# Nanobody variants against the MGS-like domain of PurH

The target is the MGS-like domain of the bifunctional purine biosynthesis protein PurH from Campylobacter jejuni subsp. jejuni serotype O:2.

Target sequence: MRALLSVSDKEGIVEFGKELENLGFEILSTGGTFKLLKENGIKVIEVSDFTKSPELFEGRVKTLHPKIHGGILHKRSDENHIKQAKENEILGIDLVCVNLYPFKKTTIMSDDFDEIIENIDIGGPAMIRSAAKNYKDVMVLC

Starting nanobody, numbered sequentially along the chain: QVQLVETGGGLVQPGGSLRLSCAASGFLPNPILEGWARQVPGKGLEWVSRISFGGDIDYQDSVKGRFTISRDNAKSTVYLQMNSLKPEDTAVYYCAKITFRSLRLEKLWGQGTQVTVSS

The predicted pose of the binder on its target:
Amino acid sequence: MRALLSVSDKEGIVEFGKELENLGFEILSTGGTFKLLKENGIKVIEVSDFTKSPELFEGRVKTLHPKIHGGILHKRSDENHIKQAKENEILGIDLVCVNLYPFKKTTIMSDDFDEIIENIDIGGPAMIRSAAKNYKDVMVLC
Amino acid sequence: QVQLVETGGGLVQPGGSLRLSCAASGFLPNPILEGWARQVPGKGLEWVSRISFGGDIDYQDSVKGRFTISRDNAKSTVYLQMNSLKPEDTAVYYCAKITFRSLRLEKLWGQGTQVTVSS
């Protein structure tokens, strides 16, 4: 069983991670969420280690990877999907816990248009959409 | 006030079979994990088998190949088929379902059903 945790709001995430670890979940994470979980003694795998792909373009591309979205999107009841996942070394992700970055709050606090654009979150919404599309096989928590 | 209700326990001879069922008494959010634990006389609770939301299944090594977990999501029911039963399988068997509300884990347990394997 595998969970991906990536949250802007860190409240409760350490205790949640401990509960998941006690249930036998392998935990994937990145950024500040990864650092916080690791510093609190939770066994966590960084997304770049899981995908075998570096974080690119100053973080613009870290979770946009076939091993993440394929792990979420493949249908567990479909023989061809299971075969394709095996052939491409795509491991299933059973739980996605993501909360969205507060973009509106950032736009109020900044007059710099380039800063506003750089704070547009792509990875989080993409993971939520993938998990929702495969709702029969993947649980999403926001 | 949702309750889990186990059925299918009883007395059986060694080598026999039983099928346990666990049904929720009302609406229950989809569990991230559900399955069976047992209380062996003189020992603590131990996990026997569990099935995840996405259908991943784990068994305790001592029951592997003899026990089969399954579920019917439409009925919110989880089953344990127990074959080739041994005296050491004698225990109270509990159904468990683990759900989330936000980031809070909620664990639900049934009242248990007695399984006795004896000549």

Every structure and every verdict on binding here comes from computation, not from experiment.

## L33M + D56N + S102I + L103I

The binder's Leu33 rests against the target's Met1, Asp56 lies near the like-charged Asp94, Ser102 grazes Leu141, and Leu103 contacts Phe16. What happens when all four binder residues mutate together?

The design ranks far worse than its parent sequence, the starting nanobody. It cannot be placed reliably on the target, so no contacts show which mutation is responsible.

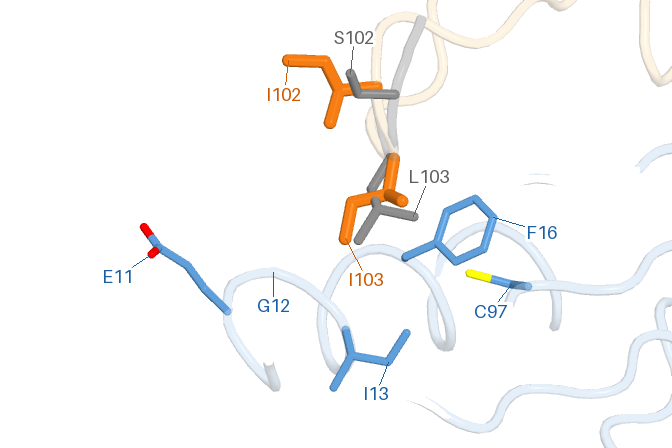
Binder mutations S102I + L103I are shown with target Glu11, Gly12, Ile13, Phe16 and Cys97, with old side chains gray, new ones orange and target residues blue. These views use one predicted model apiece and draw its polar contacts as dashes; the discussion ignores those that don't recur across predictions.

## L103N

Leu103, in the binder's CDR3 loop, leans on target Phe16. How does a polar asparagine fare there?

The ranking is about the same, and the parent sequence stays. Asn103 makes no lasting contact and CDR3 loses some other packing, while binder Arg50 and Asp58 reach target Met1 and binder Ser52 hydrogen-bonds to target Asp94. These gains may offset the losses.

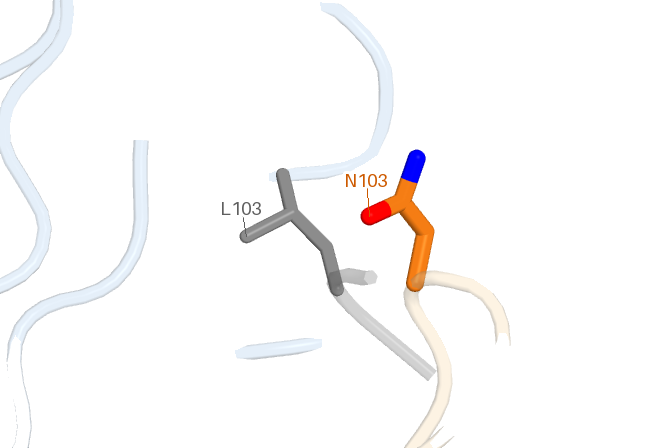
L103N is shown with the old binder laid onto the new pose and no target residue near enough to draw.

## K107N

Lys107 in CDR3 only brushes target Glu19. Does replacing it with asparagine matter?

The mutation is expected to reduce affinity and is dropped. Asn107 has no steady partner, and binder Phe100 loses target Leu95, although the backbone of binder Leu105 gains a hydrogen bond to Glu19. Lysine's positive charge may attract that glutamate even without close contact.

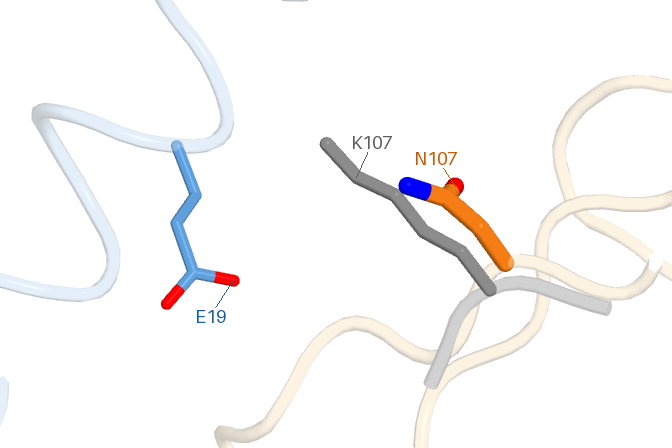
K107N is shown with target Glu19.

## L103H

Can a histidine ring stand in for binder Leu103 against target Phe16?

The design is roughly level with the parent sequence, which is retained. His103 holds no stable contact, and binder Phe100 loses target Leu95 and Met139, but binder Leu105 shifts from target Leu23 to Phe16 and the Ser52 bond to target Asp94 appears again. Together with L103N, this suggests that the leucine's contact is dispensable.

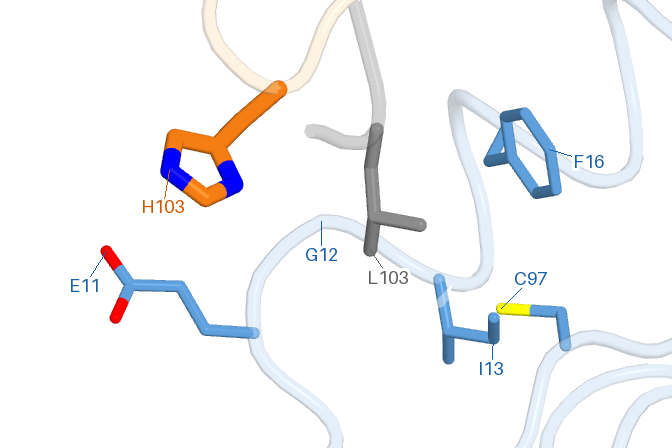
L103H is shown with target Glu11, Gly12, Ile13, Phe16 and Cys97.

## G54Q

Gly54 in CDR2 lightly touches target Arg76 and Asp137. What does adding a glutamine side chain do?

The result is far inferior by the score and is discarded. No dependable binding arrangement emerges. The loop may lack room for a side chain here, or need a backbone shape that glycine adopts most easily.

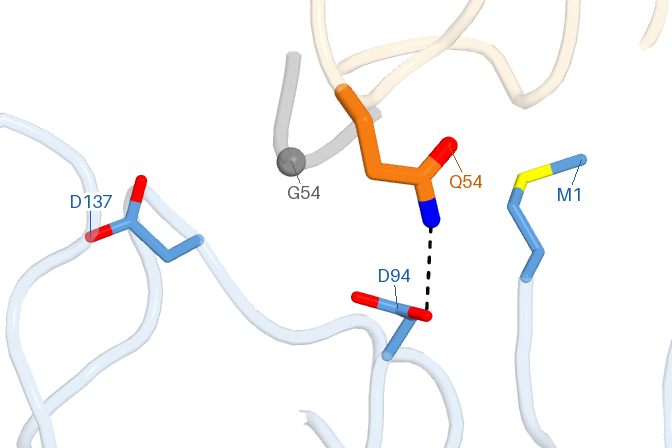
G54Q is shown with target Met1, Asp94 and Asp137.

## R50M

Binder Arg50 hydrogen-bonds to the backbone of target Leu23. How does methionine, also long but uncharged, compare?

It ranks far worse, so arginine stays. The modelled complex becomes uncertain, plausibly because methionine's side chain cannot donate that hydrogen bond.

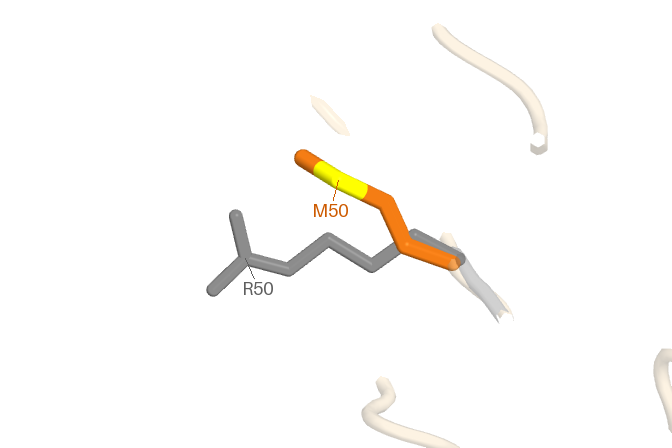
R50M is shown with the old binder overlaid on the new pose and no target residue within drawing range.

## F100W

Phe100 in CDR3 sits among the target's hydrophobic Phe16, Leu95, Met139 and Leu141. What follows from enlarging it to tryptophan?

Affinity is expected to fall sharply, and the mutation is rejected. With no trustworthy placement to inspect, the likely explanation is that the double ring is too bulky for this patch.

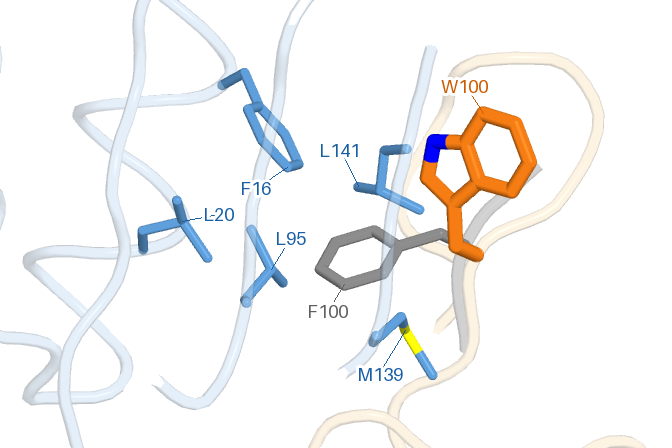
F100W is shown with target Phe16, Leu20, Leu95, Met139 and Leu141.

## G54H

Binder Gly54 lies just within reach of target Arg76 and Asp137. How does histidine fare in its place?

This design ranks far worse, and glycine is kept. As with glutamine, the nanobody finds no convincing position. Two different side chains giving the same result point to a need for glycine's small size or flexibility.

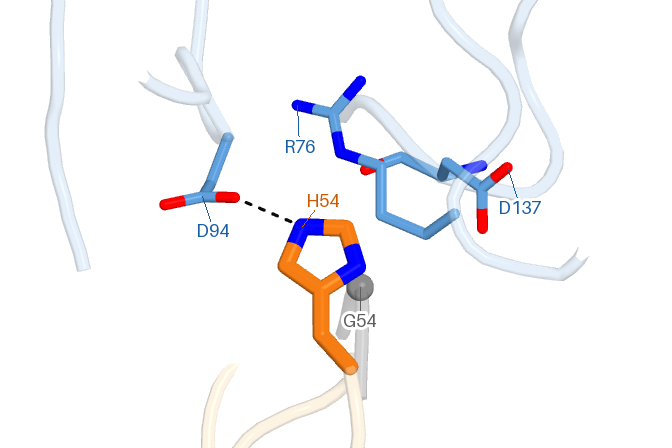
G54H is shown with target Arg76, Asp94 and Asp137.

## F53I

Phe53 in CDR2 lies against target Asp137, Val138 and Met139. What if branched isoleucine replaces its flat ring?

The design ranks far better and becomes the parent sequence. Ile53 keeps those neighbours and adds target Asp94. In CDR1, Asn30 gains a hydrogen bond to the backbone of target Lys136, and Ile32 now meets target Asp94 and Leu95. Removing the rigid ring probably lets both loops settle closer.

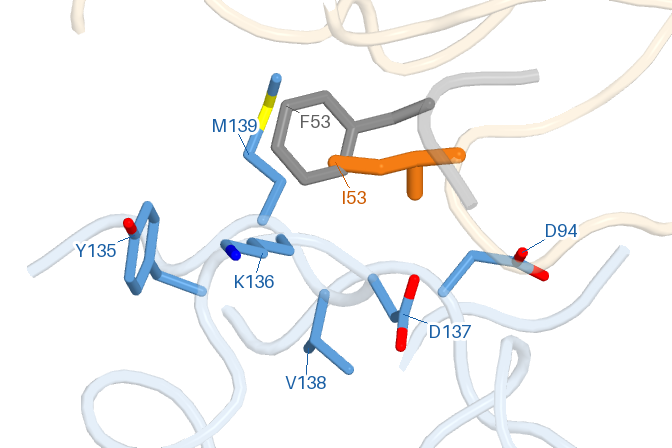
F53I is shown with target Asp94 and the stretch from Tyr135 to Met139.

## I53R

Binder Ile53 now contacts target Asp94, Asp137, Val138 and Met139. What does a positively charged arginine do here?

The ranking hardly moves, and isoleucine stays. Arg53 gives up Asp94, keeps the other contacts and hydrogen-bonds to the backbone of target Tyr135, while binder Asp56 loses its packing against target Met1. Since a large, flexible residue is tolerated, phenylalanine's drawback seems to be shape more than size.

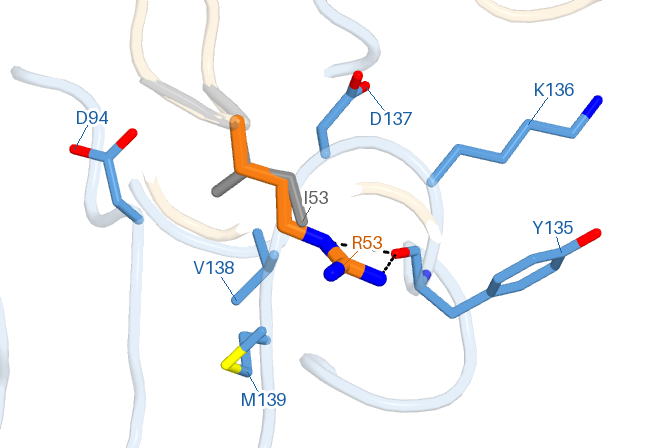
I53R is shown with target Asp94 and the stretch from Tyr135 to Met139.

## S52D

In the parent sequence, Ser52 touches target Met1 and hydrogen-bonds to target Asp94. How does aspartate compare?

By the score it is far inferior, so serine remains. Asp52 still touches Met1 but loses the hydrogen bond. CDR1 gains contacts with target Tyr135 and Lys136 while losing others with Met1, Asp94 and Leu95. A negative charge in place of a hydroxyl donor probably repels Asp94.

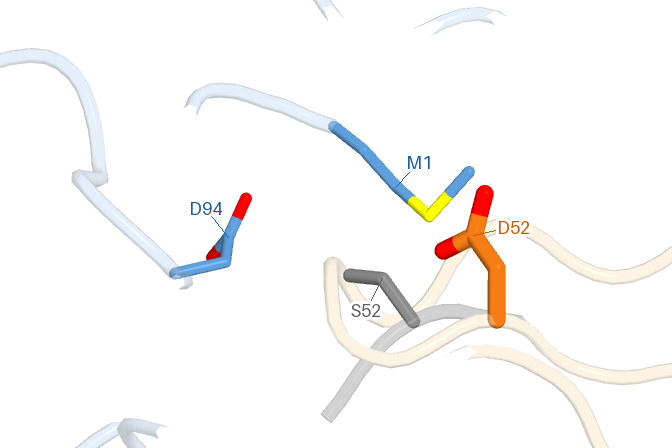
S52D is shown with target Met1 and Asp94.

## I32L

Ile32 in CDR1 nestles against target Phe25, Asp94, Leu95 and Met139. Does its isomer leucine make a difference?

The mutation is expected to enhance affinity and is carried forward. Leu32 has the same partners, while binder Phe100 trades target Leu95 and Met139 for Glu19, which binder Leu105 releases. These contacts do not clearly explain the gain, though leucine's branching may fit the surface better.

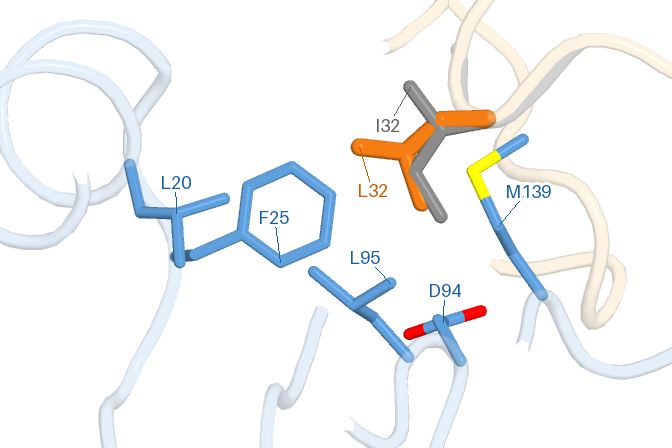
I32L is shown with target Leu20, Phe25, Asp94, Leu95 and Met139.

## N30P

Binder Asn30 hydrogen-bonds to the backbone of target Lys136. What happens with proline there?

The design ranks about level with the parent sequence and does not replace it. Pro30 only skims target Tyr135, Lys136 and Met139. The lost bond may be worth little, or be balanced by new contacts, including a hydrogen bond from the binder's Gly54 backbone to target Arg76.

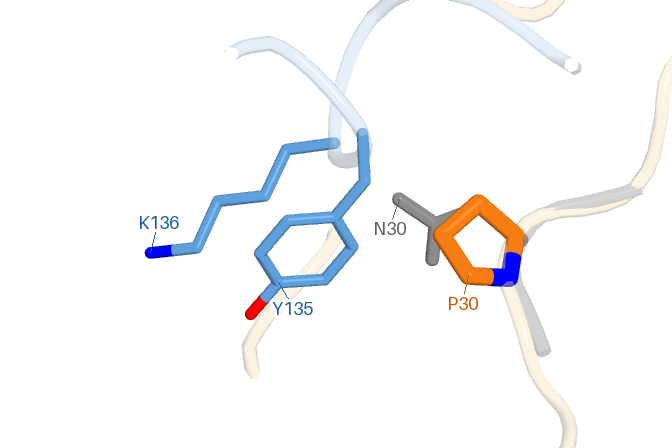
N30P is shown with target Tyr135 and Lys136.

## L32M

Binder Leu32 meets target Phe25, Asp94, Leu95 and Met139. How does unbranched methionine do among them?

It ranks worse, leaving leucine in place. Met32 keeps the same neighbours and CDR3 gains some packing, but binder Ser52, Ile53 and Gly54 each lose an interaction with Asp94. Side-chain shape at position 32 appears to influence how CDR2 is seated.

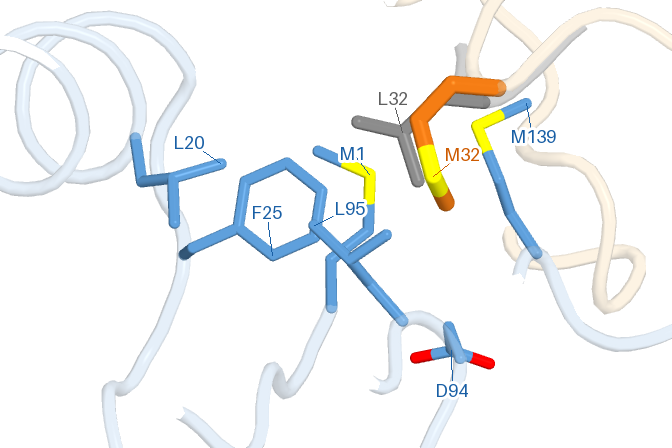
L32M is shown with target Met1, Leu20, Phe25, Asp94, Leu95 and Met139.

## N30P + D56E + F100V + E106N

Binder Asn30 bonds to the backbone of target Lys136. Binder Asp56 touches target Met1, bonds to its backbone and sits near the like-charged Asp94. In CDR3, Phe100 contacts target Phe16, Glu19, Leu20, Leu23 and Leu141, while Glu106 has no steady partner. What is the net effect of mutating all four?

The design is slightly superior by the score and becomes the parent sequence. Pro30 grazes target Met139, Glu56 touches Met1 without the hydrogen bond or the close like charge, Val100 contacts target Phe16, Met139 and Leu141, and Asn106 stays unengaged. Binder Leu33 gains target Leu23, and binder Leu105 gains packing and a backbone hydrogen bond with Glu19. Less repulsion or a better CDR3 fit could contribute, but no single mutation can be credited.

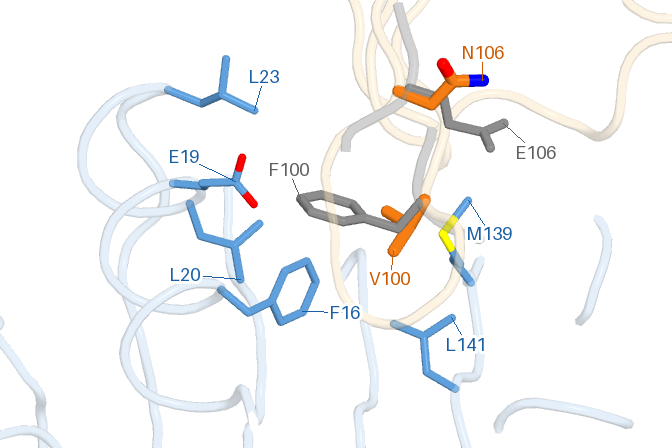
F100V + E106N are shown with target Phe16, Glu19, Leu20, Leu23, Met139 and Leu141.

## R50F + G54K + E56W + R104Y

Binder Arg50 bonds to the backbone of target Leu23, and the Gly54 backbone now bonds to target Asp94 and the Asp137 backbone. Binder Glu56 touches target Met1, while Arg104 brushes target Phe16 and Glu19. How do three aromatic residues and a lysine fare at these positions?

The combination is expected to reduce affinity greatly and is not kept. No reliable complex is predicted. The earlier single mutations make the loss of Arg50 and Gly54 the likely cause, although this design cannot separate the four effects.

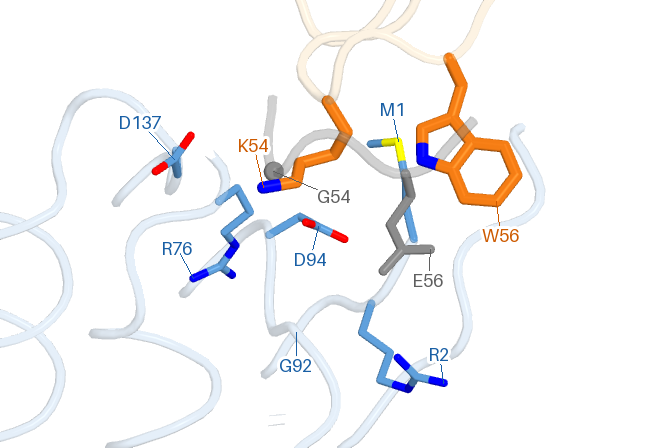
G54K + E56W are shown with target Met1, Arg2, Arg76, Gly92, Asp94 and Asp137.

## What this target wants from a binder

The best design overall carries N30P + I32L + F53I + D56E + F100V + E106N and ranks far better than the start, with a confidently predicted interface.

Its sequence: QVQLVETGGGLVQPGGSLRLSCAASGFLPPPLLEGWARQVPGKGLEWVSRISIGGEIDYQDSVKGRFTISRDNAKSTVYLQMNSLKPEDTAVYYCAKITVRSLRLNKLWGQGTQVTVSS

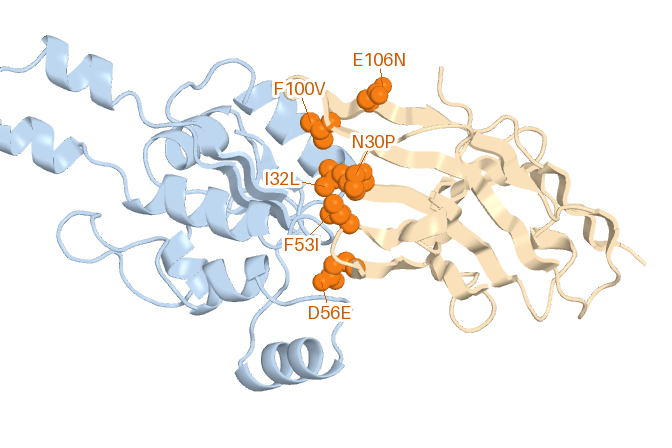
The whole final complex is shown with the target pale blue, the binder pale orange and side chains that differ from the start as orange spheres.

The predictions favor moderately sized aliphatic side chains over the target's hydrophobic surface. At binder position 32, against target Phe25, Leu95 and Met139, leucine outranks isoleucine and methionine. At position 53, beside target Asp137, Val138 and Met139, isoleucine far outranks phenylalanine, and arginine does about as well as isoleucine. Position 100, facing target Phe16 and Leu141, accepts phenylalanine or, alongside other mutations, valine. Binder Leu33, Ile98 and Leu105 cover target Leu23, while position 103 tolerates polar replacements.

The predictions also favor keeping CDR2's hydrogen bonds: Arg50 to the backbone of target Leu23, Ser52 to target Asp94, and the Gly54 backbone to target Asp94 and Asp137. Lysine is preferred to asparagine at 107, near target Glu19. The changes they most strongly disfavor are giving up Arg50, putting a negative charge at 52, adding a sizeable side chain at 54, and using phenylalanine at 53 or tryptophan at 100.